# Fitting a nanobody to a Sphingomonas DUF2188 protein

A phenylalanine in a loop just past a helix marks this site on a DUF2188 domain-containing protein from Sphingomonas. Two lysines follow it, and nearby strands mix hydrophobic and acidic side chains. All structures and outcomes here are computed, not measured, so real binding may differ.

Target: MSAYRVYCLDGAGKVWAAEWIDAESDSAAIEAAGQFKKAVRCEVWQGQRLVGRVDISPNGAKDE

Starting nanobody: QVQLVESGGGLVQAGGSLRLSCAASGRITDDYIIAWFRRAPGKEREFVAAILLRLDVKYYTDSVKGRFTISRDHAKNTVSLQMNSLRPEDTAVYYCAAGLDFSPDDEDYDSWGQGTRVTVSA

Predicted complex (target, then binder):
């Protein structure tokens, strides 16, 4: 179980939220970031390491 | 439709511990997020913690991180909130909620329990 920082962006590219999550692995963290469904895109970080980026379903947001 | 029932609330001294449980009935898939919220007297309901059941990914508000642990018991279809190092400001009615969005906003959760009262005395 490790801490990850998730930055979620809106359609204008502004950081809408920054959250801490605890996940068992990089892949779990990335997949869970996809559940911030009001965001357009999220970035997942561990310290200074960019773990990955996630494009979100458009339930709360439309076209990028 | 999911029905949720909280239990485990009570009166405890500051520095003490309580364990809250949220029992889910009805159909819950692993895609659900189960969250705890709380409402202190005279305040708005606020987010405490959430768990994405499928991935065991946990999300905490800053004021409880390191003190509270959310966890799932697959065998009993329950989610628990272990509350350690309790402070008087943790006094509130605690609610569990279920939804499909990982969110600190109570408007994003579809099902709610009735609440269980926690009182932390100085």
């Amino acid at each position: 179980m490790s801490a990850y920082r998730v930055y979620c962006l809106d359609g204008a590219g502004k950081v809408w939220a920054a959250e801490w999550i605890d996940a068992e692995s990089d892949s779990a963290a990335i997949e869970a970031a996809g559940q911030f469904k009001k965001a357009v895109r999220c970035e997942v970080w561990q310290g200074q390491r960019l773990v990955g980026r996630v494009d979100i379903s458009p339930n709360g947001a439309k076209d990028e | 439709q999911v029905q949720l029932v909280e239990s485990g609330g009570g009166l405890v001294q500051a520095g003490g511990s309580l364990r809250l449980s949220c029992a889910a009935s009805g159909r819950i898939t692993d895609d659900y997020i189960i969250a705890w919220f709380r409402r202190a007297p005279g305040k708005e309901r606020e987010f405490v913690a959430a768990i994405l059941l499928r991935l065991d990914v946990k999300y905490y508000t800053d004021s409880v991180k390191g003190r509270f642990t959310i966890s799932r018991d697959h065998a009993k279809n329950t989610v628990s909130l272990q509350m350690n190092s309790l402070r008087p400001e943790d006094t509130a009615v605690y609610y569990c909620a279920a939804g499909l969005d990982f969110s600190p906003d109570d408007e994003d959760y579809d099902s709610w329990g009735q609440g269980t009262r926690v009182t932390v005395s100085a």

Numbering is sequential along each chain rather than by an antibody scheme. Each mutant is made from, and compared with, the best design so far, and all substitutions are in the binder.

## Mutant 1

Leucine 55 goes to tyrosine and valine 57 to threonine in CDR2, and phenylalanine 102 to isoleucine in CDR3. All three originals touch the target's helix at Ala32, with Val57 also reaching target Ile21 and Phe102 reaching target Phe36.

The result is a large predicted loss, with no reliable bound structure. Crowding the helix or adding a hydroxyl to a hydrophobic patch could be responsible.

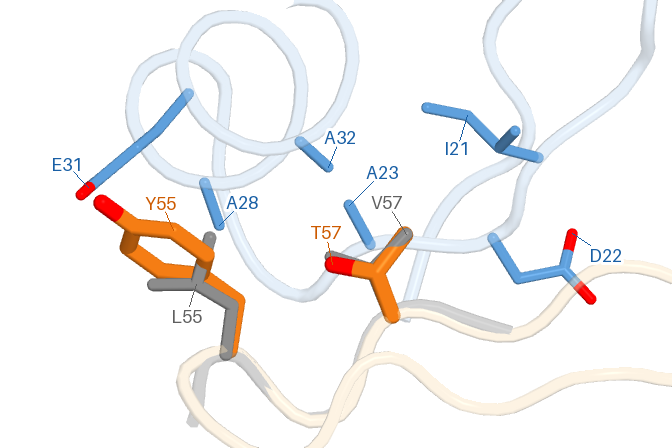
Leucine 55 to tyrosine and valine 57 to threonine on the earlier pose, with old side chains gray, new ones orange and target residues, including Ile21, Glu31 and Ala32, blue. Only one of the repeated predictions is pictured each time, with dashes for its possible hydrogen bonds; the text goes by what most predictions agree on, which may be fewer bonds.

## Mutant 2

This mutant changes isoleucine 28 to threonine in CDR1 and lysine 58 to tryptophan in CDR2. Ile28 has no lasting target contact, while Lys58 touches target Met1 and shares a backbone hydrogen bond with target Asp22.

Predicted affinity is higher, and both substitutions carry forward. Trp58 keeps the backbone bond and rests against Asp22, and binder Tyr59 gains a hydrogen bond to the backbone of target Ala32. Thr28 stays out of contact, making position 58 the likelier, though unproven, contributor.

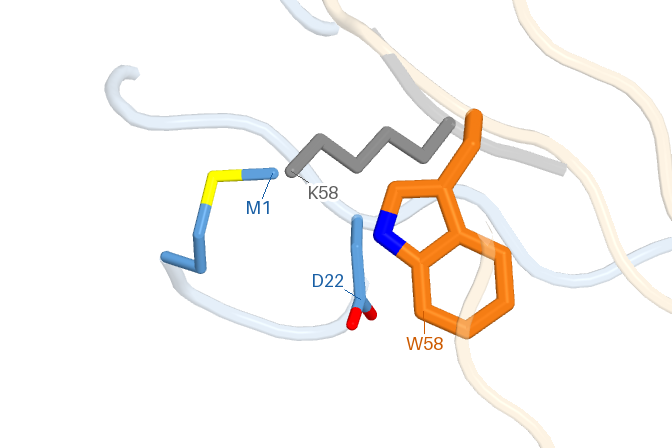
Lysine 58 to tryptophan beside target Met1 and Asp22.

## Mutant 3

Leucine 55 goes to glycine and phenylalanine 102 to valine. Leu55 leans on target Glu31, and Phe102 on target Glu19, Gln35 and Phe36.

The pair is predicted to destabilize the complex greatly, leaving no convincing pose. Shrinking both side chains at once may remove too much packing, although neither can be blamed alone.

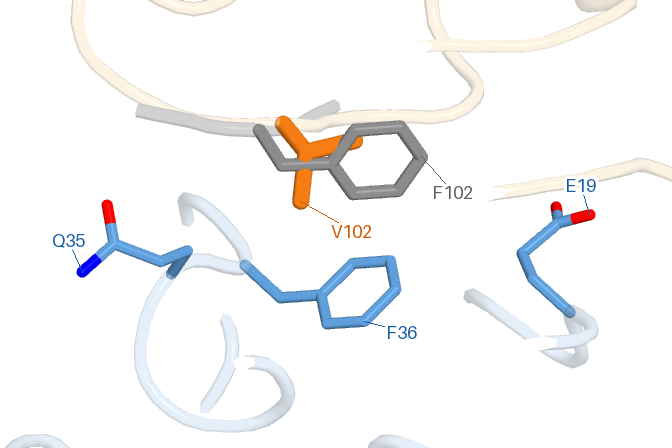
Phenylalanine 102 to valine near target Glu19, Gln35 and Phe36.

## Mutant 4

The substitutions are tyrosine 59 to glutamine in CDR2, plus aspartate 101 to asparagine and aspartate 105 to phenylalanine in CDR3. Tyr59 covers target Ile21, Ala32 and Phe36, Asp101 touches target Lys37, and Asp105 pairs with target Lys38.

Predicted affinity is far lower, and the binder's placement is uncertain. Losing a ring from the hydrophobic patch and two charges beside the lysines could both hurt.

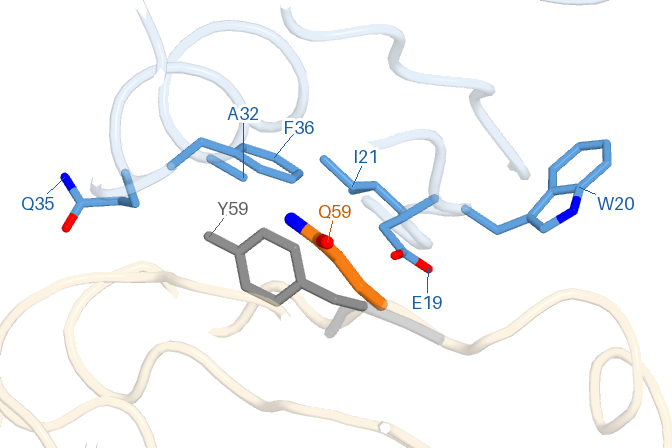
Tyrosine 59 to glutamine on the earlier pose, near target Ile21, Ala32 and Phe36.

## Mutant 5

Here valine 57 changes to threonine, aspartate 101 to glutamate and phenylalanine 102 to valine. Val57 sits against target Ala23 and Ala32, while the other two line target Gln35 through Lys37.

This mutant is far inferior by the score and has no dependable pose. Glutamate preserves the charge, so its extra length or altered packing at 57 and 102 may be the trouble.

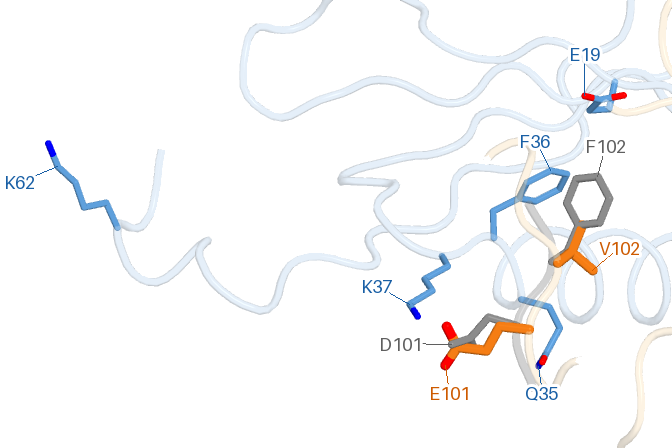
Phenylalanine 102 to valine and aspartate 101 to glutamate near target Gln35, Phe36 and Lys37.

## Mutant 6

Arginine 54 goes to tyrosine, tryptophan 58 to tyrosine and aspartate 105 to glutamine. Arg54, in CDR2, forms a salt bridge with target Glu31, as Asp105 does with target Lys38. Trp58 lies against target Asp22.

A large predicted loss follows, without a clear binding arrangement. Removing salt bridges on both sides of the site is a plausible cause.

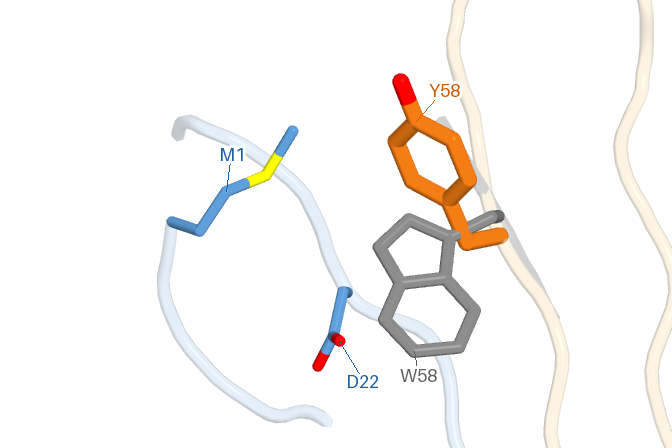
Tryptophan 58 to tyrosine beside target Met1 and Asp22.

## Mutant 7

This one combines isoleucine 33 to glutamate in CDR1 with phenylalanine 102 to tyrosine and aspartate 108 to asparagine in CDR3. Ile33 grazes target Gln35, Phe102 meets target Phe36, and Asp108 pairs with target Lys38.

Predicted affinity is much lower, and no trustworthy complex emerges. The added polar groups may be costly to bury, and asparagine cannot form the salt bridge.

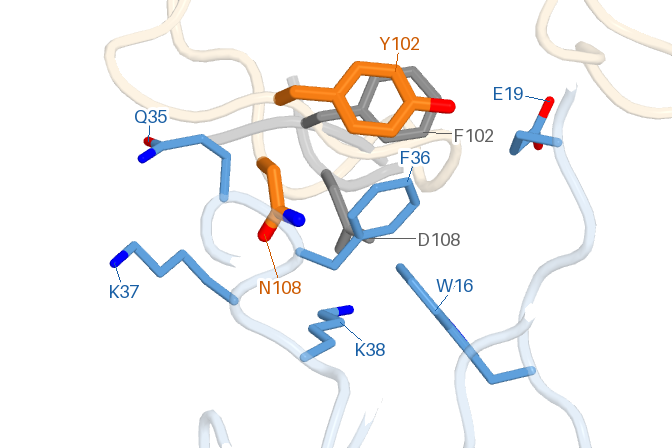
Phenylalanine 102 to tyrosine and aspartate 108 to asparagine near target Phe36, Lys37 and Lys38.

## Mutant 8

Aspartate 56 changes to tryptophan in CDR2 and serine 103 to isoleucine in CDR3. Asp56 only brushes target Met1, and Ser103 rests on target Trp16.

The mutant is far inferior by the score. Yet Trp56 hydrogen-bonds to target Glu24, and Ile103 reaches target Trp16, Lys37 and Lys38. Binder Phe102 and Pro104 lose touch with target Glu19 and Ala17, respectively, so the bulk may shift the fit, but the contacts do not explain so large a drop.

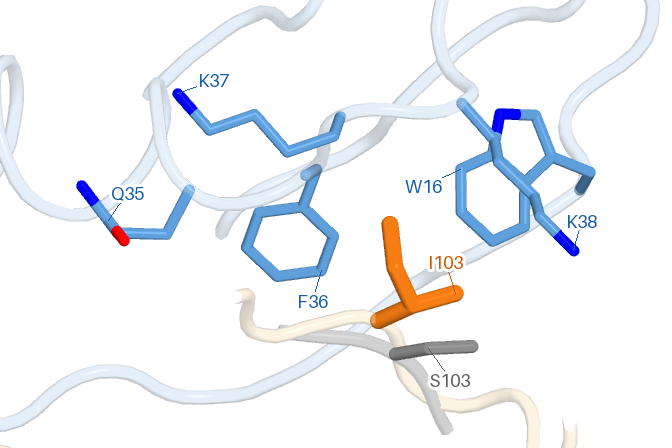
Serine 103 to isoleucine near target Trp16, Lys37 and Lys38.

## Mutant 9

CDR3 takes aspartate 101 to leucine, phenylalanine 102 to tyrosine and aspartate 105 to methionine. The original residues follow the target from Gln35 to Lys38, and Asp105 also hydrogen-bonds to target Trp16.

The combination is predicted to destabilize the complex severely, with no settled pose. A less acidic loop probably suits the target's lysines poorly, and the new hydroxyl may add to the cost.

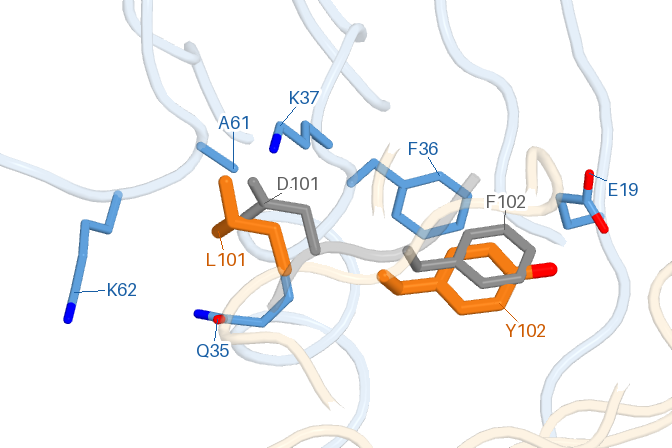
Phenylalanine 102 to tyrosine and aspartate 101 to leucine near target Gln35, Phe36 and Lys37.

## Mutant 10

Tyrosine 59 goes to tryptophan, aspartate 101 to arginine and aspartate 108 to asparagine. Tyr59 bonds to the backbone of target Ala32, and both aspartates touch target Lys37.

The predicted loss is large and the pose unresolved. Tryptophan may be too big for tyrosine's place, while arginine could repel the lysines.

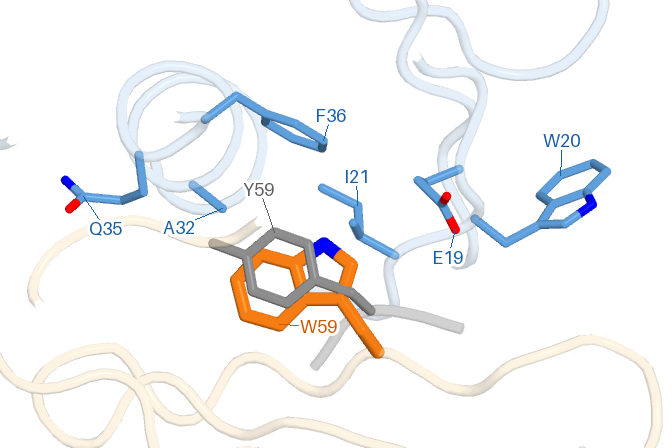
Tyrosine 59 to tryptophan near target Ile21, Ala32 and Phe36.

## Mutant 11

Valine 57 changes to threonine, tryptophan 58 back to lysine and phenylalanine 102 to valine. Their target partners include Ala23, Asp22 and Glu19, respectively.

Predicted affinity is far lower. Thr57 keeps target Ala32 but loses Ala23, Lys58 retains the backbone bond, and Val102 holds target Gln35 and Phe36 but loses Glu19. A polar group facing the alanine may be unfavorable, though these modest contact changes do not settle the cause.

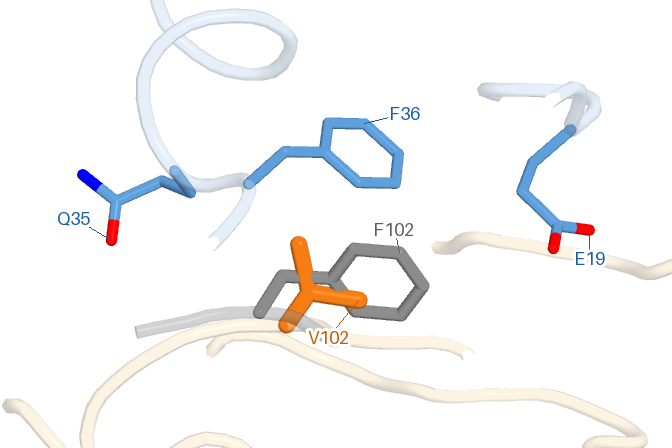
Phenylalanine 102 to valine beside target Glu19, Gln35 and Phe36.

## Mutant 12

The substitutions are tryptophan 58 to lysine and aspartate 108 to glutamine. Trp58 lies on target Asp22, and Asp108 forms a salt bridge with target Lys38.

This is a predicted loss. Gln108 still touches target Lys37 and Lys38, but Lys38 loses its salt bridges to binder positions 105 and 108. A new bridge from framework Lys65 to Asp22 apparently does not compensate.

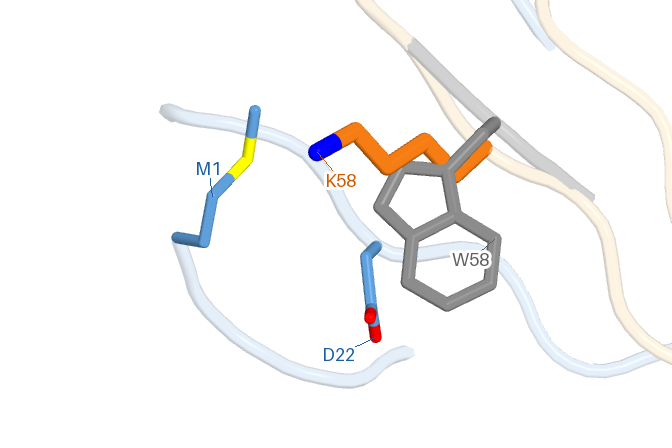
Tryptophan 58 to lysine beside target Met1 and Asp22.

## Mutant 13

Arginine 54 goes to asparagine, tyrosine 59 to leucine and, in CDR3, leucine 100 to serine. Arg54 pairs with target Glu31, Tyr59 covers the hydrophobic patch, and Leu100 skims target Gln35.

The mutant is inferior by the score. Asn54 hydrogen-bonds to Gln35, and Ser100 makes no lasting contact. Leu59 retains target Ile21 and Phe36 but lacks the bond to Ala32. Leucine seems to supply part of the packing, with the missing bond and salt bridge as likely costs.

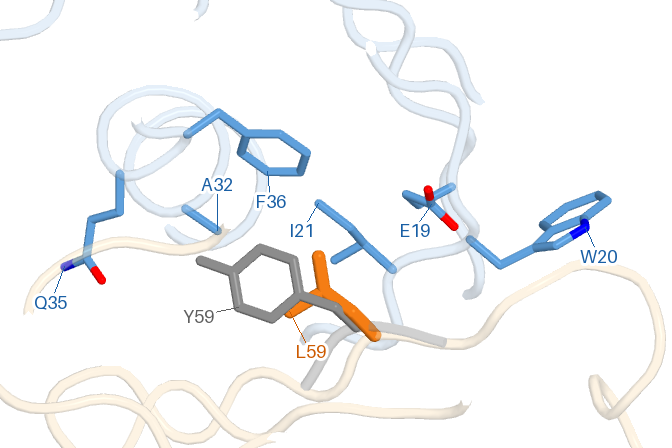
Tyrosine 59 to leucine near target Ile21, Ala32 and Phe36.

## Mutant 14

Leucine 52 changes to asparagine in CDR2 and proline 104 to alanine in CDR3. Leu52 touches target Gln35, and Pro104 sits on target Trp16 and Ala17.

Predicted affinity is essentially unchanged, and neither substitution is kept. Asn52 and Arg54 of the binder now hydrogen-bond to Gln35, while Ala104 just grazes target Glu19. New polar contacts may offset the lost packing.

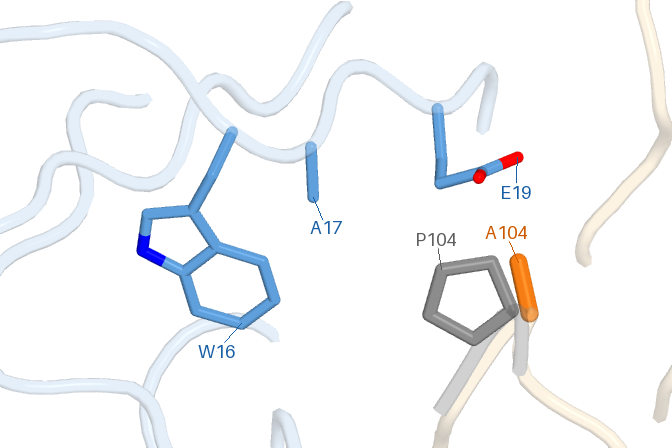
Proline 104 to alanine near target Trp16, Ala17 and Glu19.

## Mutant 15

Aspartate 56 goes to glycine, tryptophan 58 to lysine and phenylalanine 102 to valine. Asp56 hardly reaches target Met1, Trp58 rests on target Asp22, and Phe102 contacts target Glu19, Gln35 and Phe36.

The predicted gain is large, and this becomes the best design so far. Lys58 keeps its backbone bond, Val102 fits against Gln35 and Phe36, and binder Lys65 pairs with Asp22, although binder Asp105 and Asp108 lose their bridges to target Lys38.

Mutant 11 also has Lys58 and Val102, so the difference lies in gaining Gly56, keeping Val57, or both. Glycine adds no contact, but it may relax the CDR2 turn or remove repulsion from target Glu24, which lies near Asp56 in the starting design.

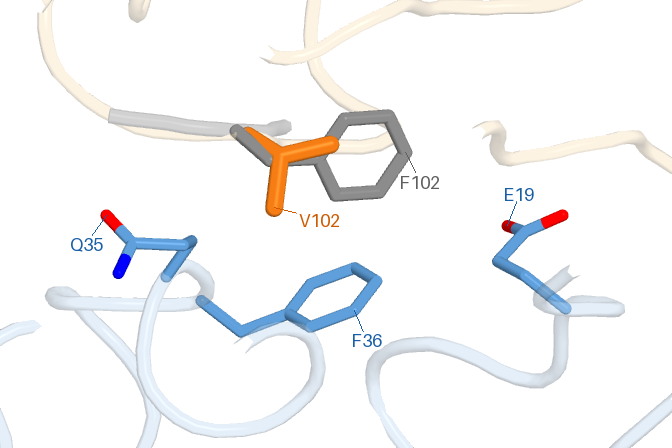
Phenylalanine 102 to valine with target Glu19, Gln35 and Phe36.

## Mutant 16

Leucine 100 changes to lysine and aspartate 105 to methionine. Leu100's backbone now bonds to target Lys37, while Asp105 bonds to target Trp16 and pairs with target Lys62.

These are predicted to destabilize the complex strongly. Met105 spreads over target Trp16, Ala17, Glu19 and Phe36, but Lys100 has no steady partner and binder Val102 loses its backbone bond to target Gln35. The new packing or the more positive charge may pull CDR3 out of alignment.

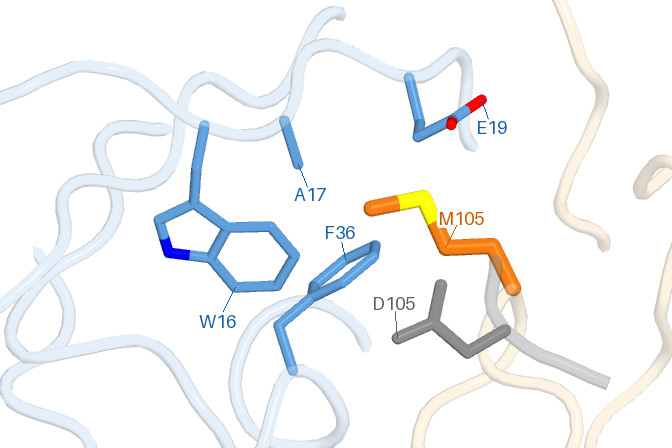
Aspartate 105 to methionine, with the old binder laid onto the new pose, near target Trp16, Glu19 and Phe36.

## Mutant 17

Lysine 58 goes to tyrosine and aspartate 101 to glutamine. Lys58 holds target Asp22 through the backbone, and Asp101 touches target Lys37 and pairs with Lys38.

The two designs are about level by the score, so the earlier one stays. Tyr58 keeps the backbone bond and adds packing against target Met1 and Asp22. Gln101 still touches Lys37, while binder Asp105, Glu107 and Asp108 take over Lys38, probably covering for the missing charge.

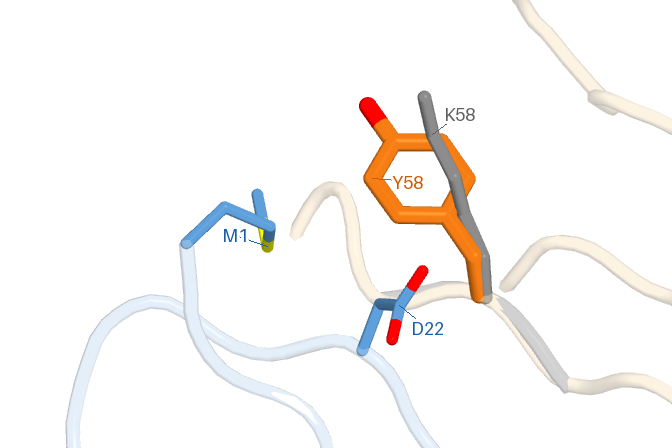
Lysine 58 to tyrosine beside target Met1 and Asp22.

## Mutant 18

The substitutions are tyrosine 59 to asparagine, glutamate 107 to aspartate and aspartate 108 to serine. Tyr59 lies over target Ile21, Ala32 and Phe36, and both CDR3 acids pair with target Lys62.

Predicted affinity is much lower, with no credible pose. Asparagine is probably too small and polar for the patch, and attraction to Lys62 may weaken as well.

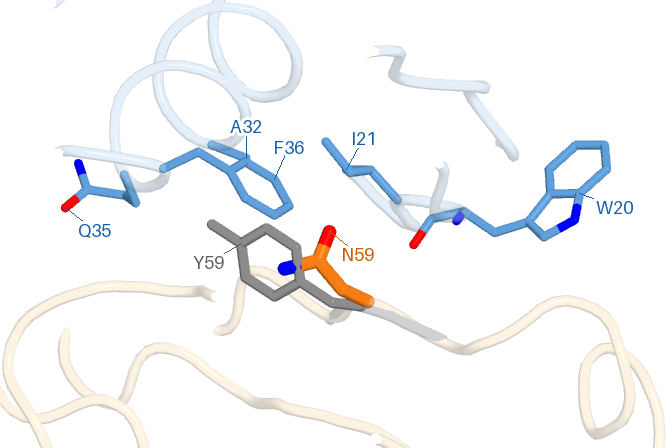
Tyrosine 59 to asparagine on the earlier pose, near target Ile21, Ala32 and Phe36.

## What this target wants

The best design overall is mutant 15, far superior to the start by the score. Its net substitutions are isoleucine 28 to threonine, aspartate 56 to glycine and phenylalanine 102 to valine.

Final nanobody: QVQLVESGGGLVQAGGSLRLSCAASGRTTDDYIIAWFRRAPGKEREFVAAILLRLGVKYYTDSVKGRFTISRDHAKNTVSLQMNSLRPEDTAVYYCAAGLDVSPDDEDYDSWGQGTRVTVSA

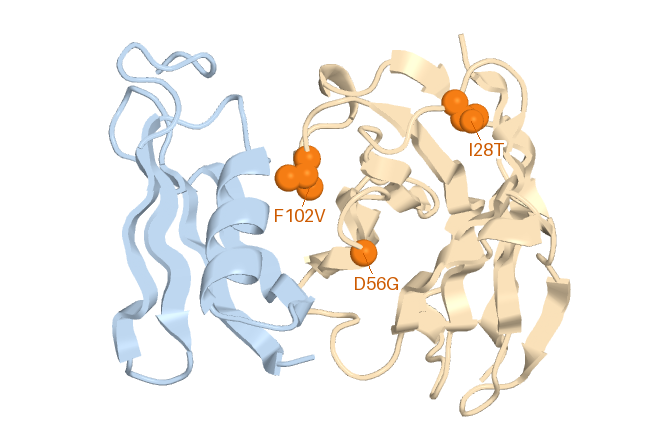
The whole final complex, with the target pale blue, the binder pale orange and side chains that differ from the start as orange spheres.

Because substitutions always come in groups, preferences at single positions are inferences. The predictions favor a hydrophobic center, with binder Tyr59 covering target Ile21, Ala32 and Phe36 and hydrogen-bonding to the helix backbone. Nonpolar Leu55, Val57 and Val102 of the binder flank it, and glycine suits position 56. Position 58 bonds through its backbone and accommodates lysine or an aromatic residue.

Around that center, the predictions favor complementary charges: binder Arg54 for target Glu31, binder Lys65 for target Asp22, and acids at binder positions 101, 105, 107 and 108 for target Lys38 and Lys62. They disfavor combinations that replace Tyr59, put threonine at 57, add bulk at 56 and 103, or strip several acids from CDR3.